The binder covered a surface where helices, beta strands and loops meet on a carbohydrate kinase family protein from Streptomyces lunaelactis. The helices there offered mostly aliphatic side chains, while the loops added polar and acidic groups.

The target sequence, possibly a single domain of the protein, was: MTTRHGERPDRAAACLDPLAALRTPADPPCDVYLTGNVFLDIIFTGLDSAPVRGTESWARGMGSSPGGVANMATALARLGLRTSLAAAFGDDHYGEYCWDALEQGEGIDLSLSRTVPGWHSSVTVSMAYEGERTMVSHGHEAPAPATDTVPG

The starting design, a 66-residue minibinder, was: MEVEEEREGNTLTIRVKKDGEVIAELIINRRRFRSIRVFDSEAVRRDIDEVADEVMRILEEALRRQ

In silico complex, binder last:
């Protein structure tokens, strides 16, 4: 059964909000609540050759972004869903980068997340060559979220 | 992807599977509470955009049926 209200949704809001016709005042503040592990992804592209042991490949491009569960959070937020992520972030430059990129850059609600003192961020390096990805990851086991950090 | 539904009272639980692995769990309680839990797995990481699109489609369909 659909959400009932006495007004038609704004056409612009419906284009940007996939759930506009279904919303009610009783809805929770977010549409999606995610938990999982966040990585800093470092992505090399345009490699001049495949990576080979004992050699150096040159990448014509490099990017970085929050990865792991953050990829899903970002995808859902970009679809116009109000997205909440409950995750642990390192208390290093990588953790700060990921936090800011998700909150400021993607509008993701991090009120259920925390920065963990003394814990280093996980990192994945990704190398794309000829339509395939090779990845190397490093990280430490994250502390479990408190039981009251994710609704339901 | 495969979809399994379970209803218990006012709660509808939808489990999304890929290659036999549960990758997302959607919980709907009479259209007022929405919870989506996405499991961090290799299958999700490999095809993140496909998973996101399918989760969105399943959510919209489930909400229309309530």
């Amino acid at each position: 059964m659909t959400t009932r209200h006495g007004e038609r949704p704004d056409r612009a809001a419906a284009c940007l909000d996939p759930l506009a016709a279904l919303r009610t005042p009783a809805d929770p503040p977010c549409d999606v609540y995610l938990t999982g592990n966040v990585f800093l992804d470092i992505i090399f592209t345009g490699l001049d050759s495949a990576p080979v042991r004992g050699t150096e490949s040159w990448a014509r491009g490099m990017g970085s972004s929050p990865g792991g569960v953050a990829n899903m959070a970002t995808a859902l937020a970009r679809l116009g869903l109000r997205t909440s992520l409950a995750a642990a972030f390192g208390d290093d430059h990588y953790g700060e980068y990921c936090w800011d990129a998700l909150e400021q850059g993607e509008g993701i609600d991090l009120s259920l997340s925390r920065t963990v003192p003394g814990w280093h961020s996980s990192v994945t390096v990704s190398m794309a060559y000829e339509g395939e990805r090779t990845m190397v990851s490093h990280g430490h086991e994250a502390p479990a979220p408190a039981t009251d950090t994710v609704p339901g | 992807m495969e979809v399994e539904e379970e209803r218990e009272g006012n709660t509808l639980t939808i489990r999304v599977k890929k290659d036999g692995e549960v990758i997302a769990e959607l919980i709907i309680n009479r259209r007022r509470f929405r919870s989506i839990r996405v499991f961090d797995s290799e299958a999700v990481r490999r095809d993140i955009d496909e998973v996101a699109d399918e989760v969105m489609r399943i959510l919209e369909e489930a909400l229309r049926r309530q």

All structures and binding outcomes described here were predicted by a model, and none was measured. Each variant was made from the best design so far, called the template.

## Variant 1: R45 and L59

R45->K in binder helix 1 was paired with L59->Q in helix 2. The starting design could not be placed reliably on the target, so neither old residue had assignable contacts. Predicted binding was weaker. The variant could not be placed either, leaving no structural explanation.

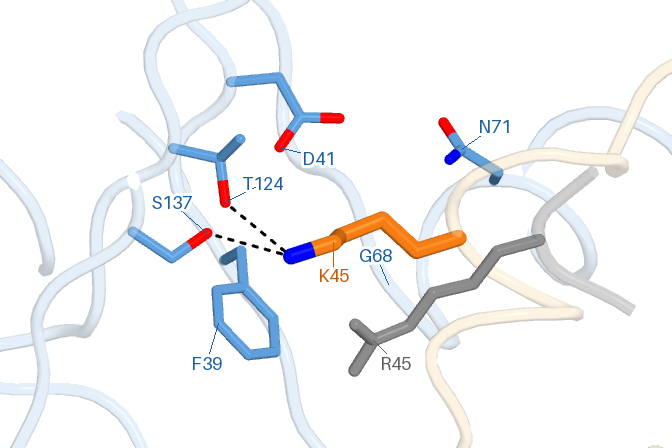
R45->K near target F39, G68 and N71, with the old side chain gray, the new one orange and target residues blue. Only one of the repeated predictions is pictured each time, with dashes for its possible hydrogen bonds; only those that persist from model to model count as bonds in the text.

## Variant 2: R34, D40 and E60

R34->Q in strand 4, D40->F in a loop and E60->R in helix 2 replaced charged residues with no known partners. The calculation disfavored the set, and the binder's position remained uncertain.

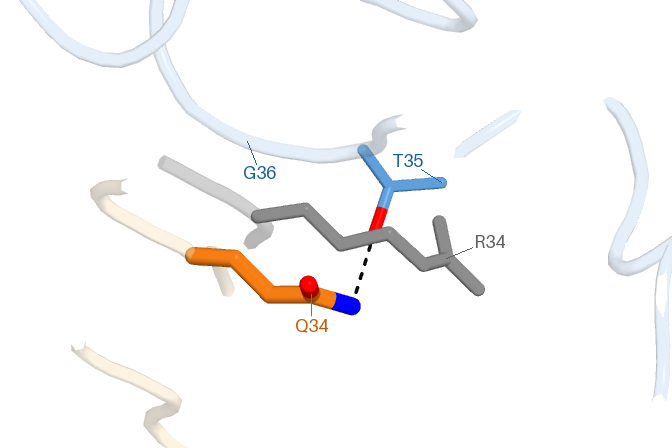
R34->Q near target T35 and G36, with the old binder superposed on the new pose.

## Variant 3: V38 and R45

V38->L lengthened a strand 4 side chain, and R45->F made a helix 1 position aromatic. This variant came out behind the starting design in the prediction, again without an interpretable interface.

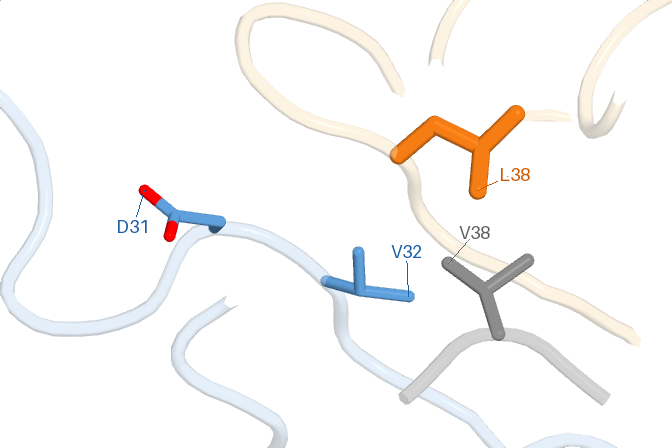
V38->L near target D31 and V32, with the old binder overlaid on the new pose.

## Variant 4: V22 and M56

V22->L in strand 3 and M56->L in helix 2 were conservative exchanges at positions without defined contacts. Together they were predicted to boost binding greatly, and the variant became the template.

The binder now had a credible pose. Its L56 lay against target P18, L79 and L81, while its L22 made no consistent contact. A good fit of leucine into that nonpolar cluster seemed the likelier cause, although neither mutation was tested alone.

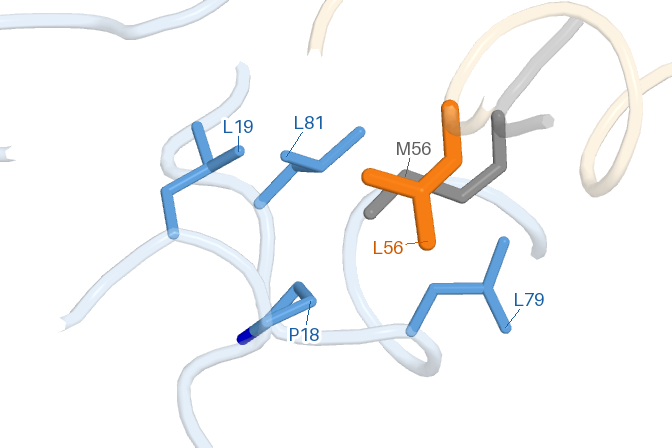
M56->L among target P18, L19, L79 and L81.

## Variant 5: V38 and V55

V38->L and V55->I enlarged valines that rested on target M72 and L76, respectively. The predicted effect was negative, and the template was kept. Binder L38 still met target M72, but I55, in helix 2, only grazed target M72 and L76. The extra bulk at one or both sites may have fitted poorly.

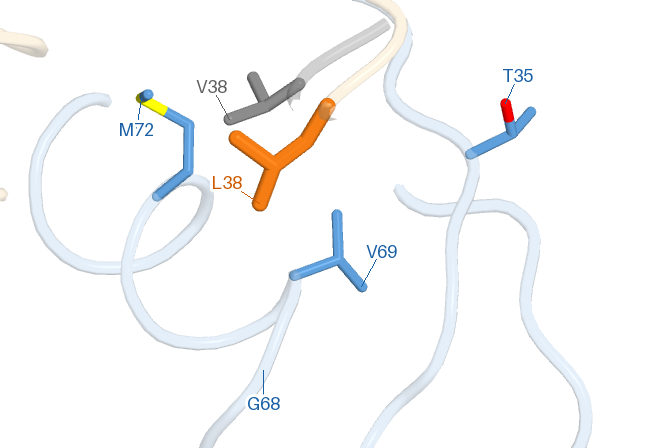
V38->L beside target T35, G68, V69 and M72.

## Variant 6: I23, F33 and D53

I23->L changed a strand 3 residue with no lasting contact, F33->K a strand 4 residue lying on target G152, and D53->R a helix 2 residue brushing target L79. Predicted binding was essentially unchanged, so the template stayed.

Binder L23 remained unengaged, K33 skimmed target P28, and R53 leaned on target L79. Binder R32 also formed a salt bridge with target D27, though such pairs often yield little when exposed to water.

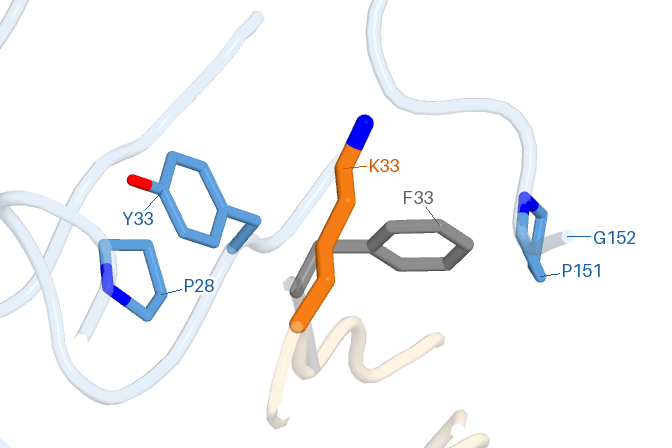
F33->K near target P28, Y33, P151 and G152.

## Variant 7: R31, F33 and I48

This variant combined R31->I, F33->N and I48->Y. The binder's loop residue R31 had hydrogen-bonded to the backbone of target L22 and paired with target D27. F33 had touched target G152, and I48 in helix 2 had covered target N71 and M72. The calculation strongly disfavored the combination.

I31 held no stable contact, N33 met target P28, and Y48 kept only target N71, while binder S35 gained target Y33. Losing the arginine's polar links or the packing on the methionine could each have been costly.

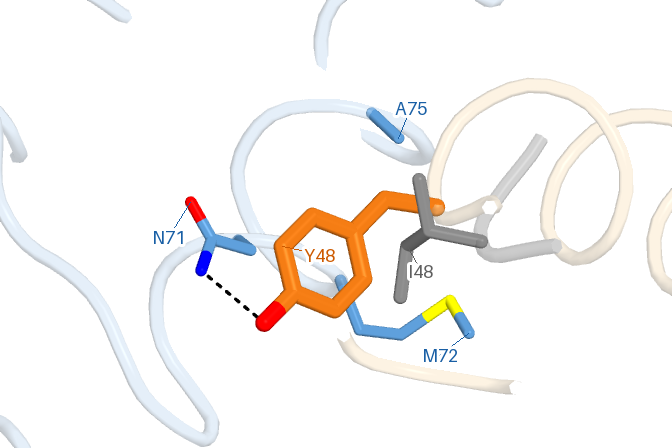
I48->Y beside target N71, M72 and A75.

## Variant 8: F33 and S35

F33->K and S35->H altered strand 4 residues that sat against target G152 and V150, respectively. The pair came out level in the prediction and was not retained. K33 lightly touched target P28 and G152, as H35 did target Y33 and V150, suggesting that close packing here mattered little.

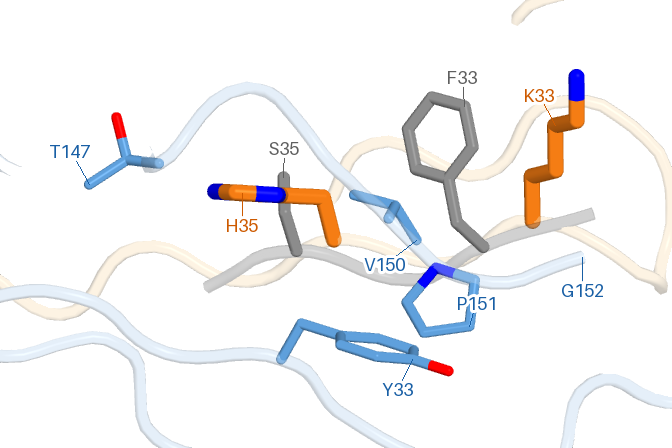
F33->K and S35->H near target Y33, V150 and G152.

## Variant 9: F33, V38 and D53

F33->P, V38->T and D53->R replaced residues contacting target G152, M72 and, faintly, L79. The predicted effect was neutral, and the template stood.

P33 nestled against target P28, Y33 and P151, T38 kept target M72, and R53 lay on target L79. Meanwhile binder R34 lost target P28 and binder V55 lost target L76, so gains and losses may have cancelled. Threonine, branched like valine, appeared tolerable at position 38.

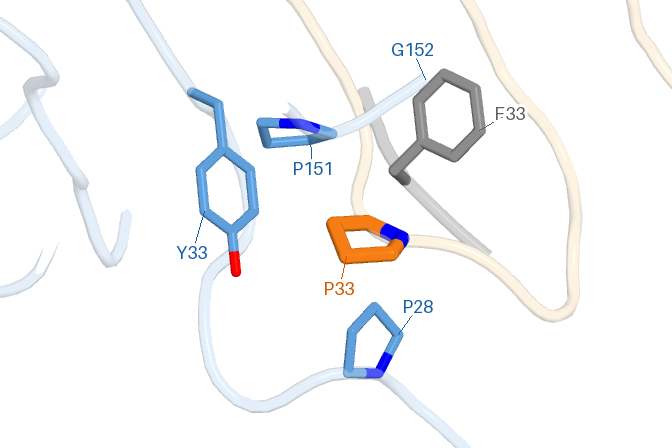
F33->P with target P28, Y33, P151 and G152.

## Variant 10: V55 and E60

V55->I and E60->I both lay in helix 2, where the valine rested on target L76 and the glutamate only skirted target P18, L19 and L22. Predicted binding was stronger, and both mutations entered the template.

I55 kept target L76, and I60 settled onto target L19 and L22. Replacing a carboxylate beside these leucines with a hydrocarbon was the plausible gain. V55->I had also appeared in a disfavored variant, so its own contribution was unclear.

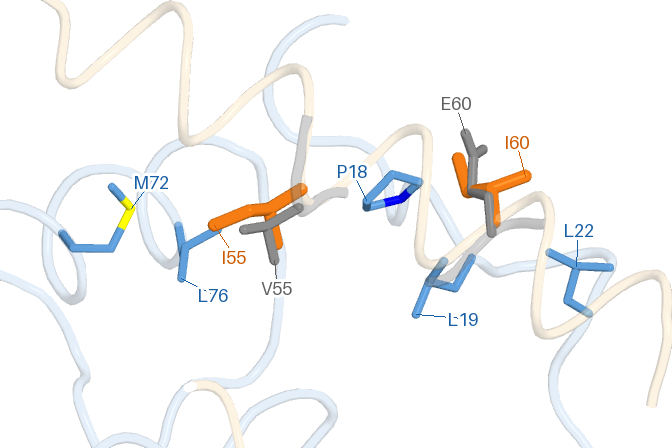
E60->I and V55->I with target P18, L19, L22, M72 and L76.

## Variant 11: R34 and V38

R34->M replaced an arginine that just reached target Y33, and V38->L a valine seated on target M72. The variant came out behind in the prediction.

M34 met target V32 and made main-chain hydrogen bonds with target D31 and Y33, but L38 left target M72 for glancing contacts with target T35 and V69. Every variant carrying L38 had been disfavored, which cast suspicion on it without isolating it.

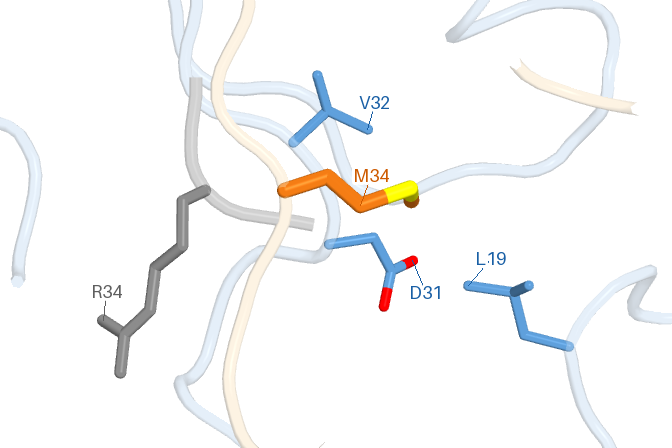
R34->M near target L19, D31 and V32, with the old binder superposed on the new pose.

## Variant 12: I36, I55 and R64

The mutations were I36->L, I55->V and R64->A. In strand 4, I36 had contacted target V32 and L34 and bonded to the backbone of target Y33. In helix 2, I55 had touched target L76, and R64 target L22. The set was predicted to diminish binding.

L36 kept only the backbone bond, V55 still met target L76, and A64 scarcely reached target L22. Binder I60 also lost target L19, so thinner nonpolar packing was the likely cost.

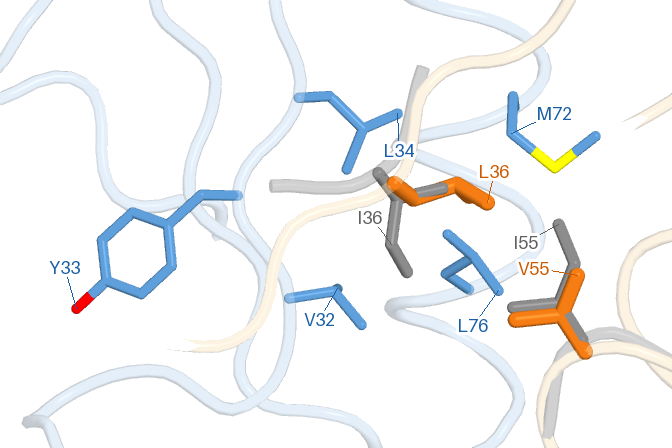
I36->L and I55->V with target V32, Y33, L34, M72 and L76.

## Variant 13: F33 and D49

F33->T and, in helix 2, D49->R changed residues that in this template only brushed target P28 and A75, respectively. Predicted binding hardly moved, and neither was adopted. T33 met target G152, R49 found no steady partner, and binder R32 gained target A26. Both mutated sites seemed peripheral.

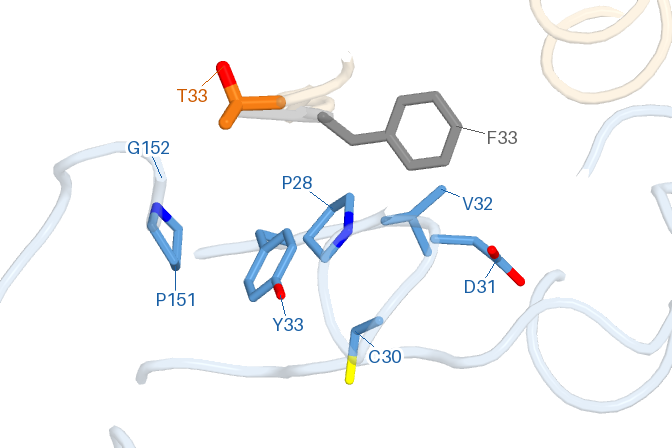
F33->T near target P28, Y33 and G152.

## Variant 14: R37 and A52

R37->E reversed a strand 4 charge that had no regular partner, and A52->G removed a helix 2 methyl group from against target A75. Predicted binding was much weaker.

The binder shifted, with E37 on target T35 and G52 loosely near target L76 and L79. Glycine could have cost both packing and helix stability, although the charge reversal may have contributed.

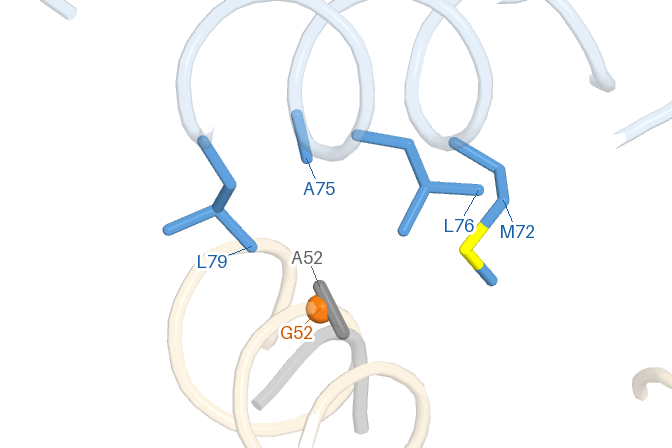
A52->G facing target M72, A75, L76 and L79.

## Variant 15: R32 and V51

R32->F and V51->Y introduced aromatic rings where the strand 4 arginine grazed target P28 and the helix 2 valine pressed on target M72. The predicted effect was negative.

Each ring touched the same partner only lightly, while binder I55 lost target L76 and binder I60 lost target L22. Tyrosine was perhaps too large to let helix 2 lie flush.

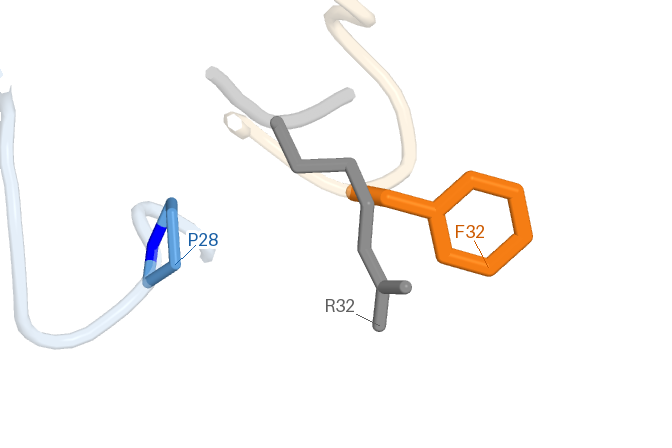
R32->F beside target P28.

## Variant 16: R34 and A52

R34->M was combined with A52->W, replacing residues in marginal contact with target Y33 and close contact with target A75, respectively. The variant came out far behind in the prediction.

In a displaced pose, M34 again bonded to the backbone of target D31 and Y33, and W52 lay on target G68, V69 and M72. Binder F33 and I36 gained contacts, but V38 and V51 lost target M72, and I48 lost target N71. Taken with the glycine variant, this suggested that alanine was about the size position 52 could use.

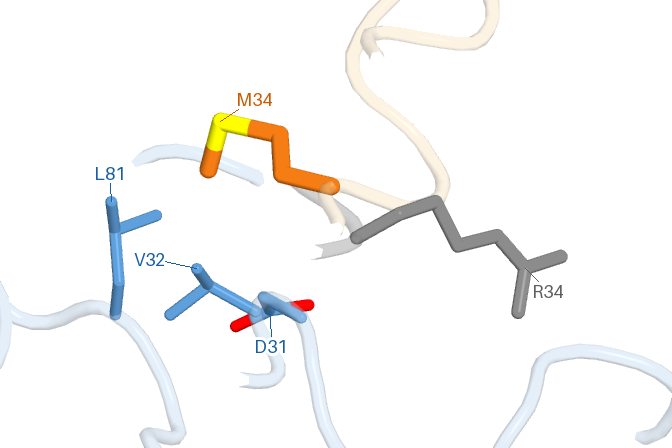
R34->M near target D31, V32 and L81, with the old binder overlaid on the new pose.

## Variant 17: I36 and L56

I36->P changed the residue lying along target V32, Y33 and L34, and L56->E the one set against target P18, L79 and L81. The pair was predicted to diminish binding sharply, and no reliable pose remained.

Proline lacks the amide hydrogen used in strand pairing, and glutamate is costly to bury among nonpolar groups. Either could have undone the interface.

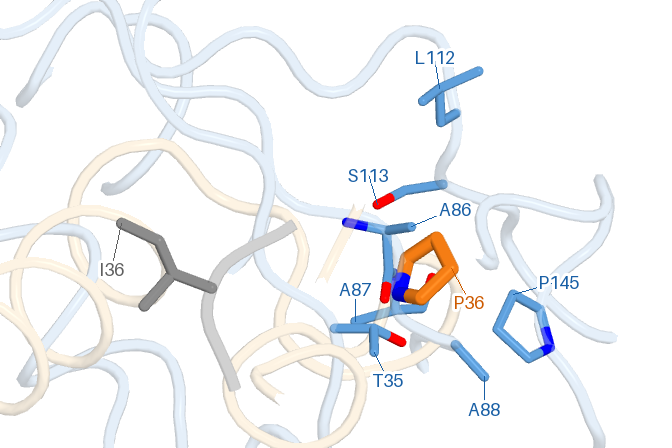
I36->P near target T35, A86 and A87, with the variant superposed on the template's pose.

## Variant 18: F33 and R64

F33->M and R64->Y replaced a ring skimming target P28 and an arginine lying across target L22. The predicted effect was strongly negative.

M33 grazed target D31, and Y64 had no persistent contact. As the pose changed, binder A52 moved from target A75 to M72, binder L56 traded target P18 for L76, and binder I55 lost target L76. Since position 33 had tolerated several residues, the tyrosine was the likelier cause.

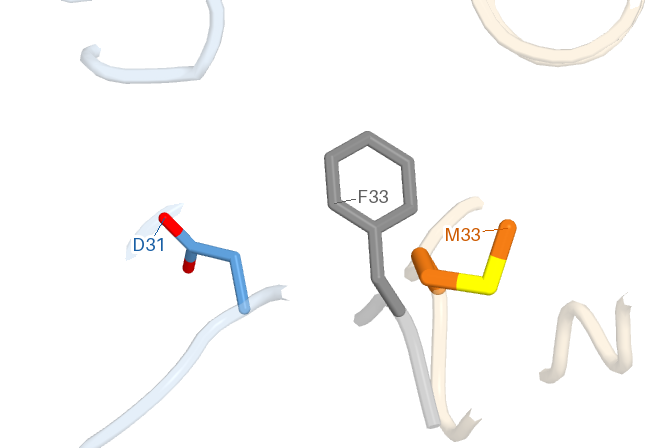
F33->M near target D31, with the old binder superposed on the new pose.

## Variant 19: R34, I36 and D53

R34->W, I36->V and D53->P came together. R34 had lightly touched target Y33, I36 had lain along target V32, Y33 and L34, and D53 had brushed target L79. The calculation favored the variant, and it became the template.

W34 spread over target L19, D27 and D31, V36 kept target V32 and the backbone bond to target Y33, and P53 rested on target L79. Binder V38 gained a main-chain bond with target Y33, and binder D40 met target V69 and bonded to the backbone of target N37, although I55 lost target L76. The broad indole and longer strand pairing probably helped, but no single mutation could be credited.

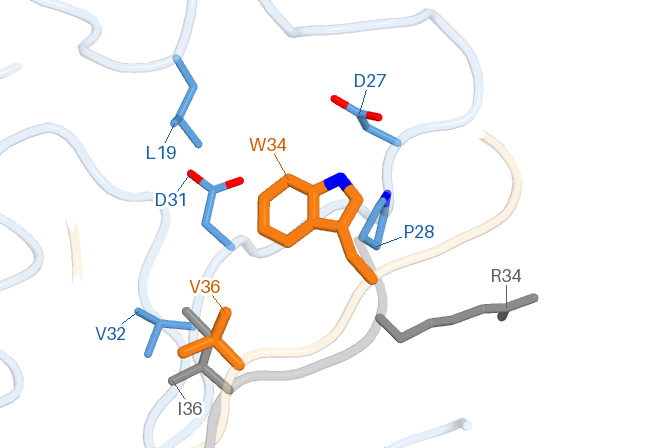
R34->W and I36->V near target L19, D27, D31 and V32, with the old binder overlaid on the new pose.

## The resulting design

Variant 19 was the best overall, far ahead of the start in the prediction and with a confidently modelled interface. It carried V22->L, R34->W, I36->V, D53->P, V55->I, M56->L and E60->I.

Its sequence was: MEVEEEREGNTLTIRVKKDGELIAELIINRRRFWSVRVFDSEAVRRDIDEVAPEILRILIEALRRQ

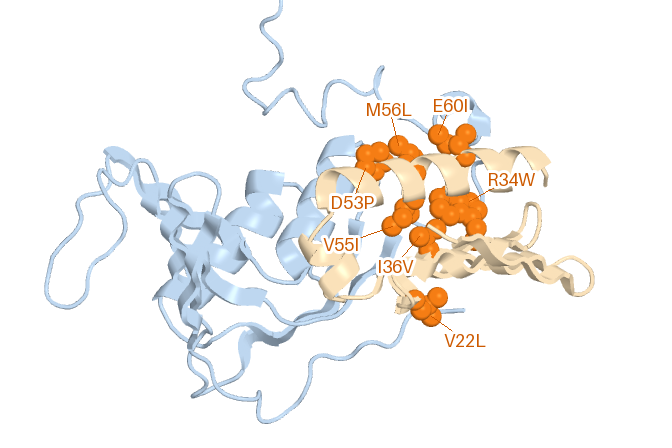
The whole final complex, with the target pale blue, the binder pale orange and side chains that differ from the start as orange spheres.

## What this target wants from a binder

The predictions favored a largely aliphatic face on helix 2. At one end, binder I48 and V51 covered target M72, and the small A52 fitted against target A75 and L76. Leucine at binder position 56 suited target P18, L79 and L81, with P53 alongside. Further on, binder L59, I60, L63 and the long side chain of R64 covered the patch formed by target L19 and L22.

They also favored pairing strand 4 with the backbone of target Y33, using compact beta-branched residues at binder positions 36 and 38. In the best design these were flanked by a broad aromatic residue at 34 and a hydrogen-bonding aspartate at 40. Binder position 33 appeared permissive.

Disfavored variants carried leucine at 36 or 38, proline at 36, a charge at 56, glycine at 52, large rings at 48, 51 or 52, or a replacement for R31 or R64. Each came with other mutations, so these are inferred cautions. Overall, the predictions favored nonpolar side chains sized to let the helix and the strand sit against the target together.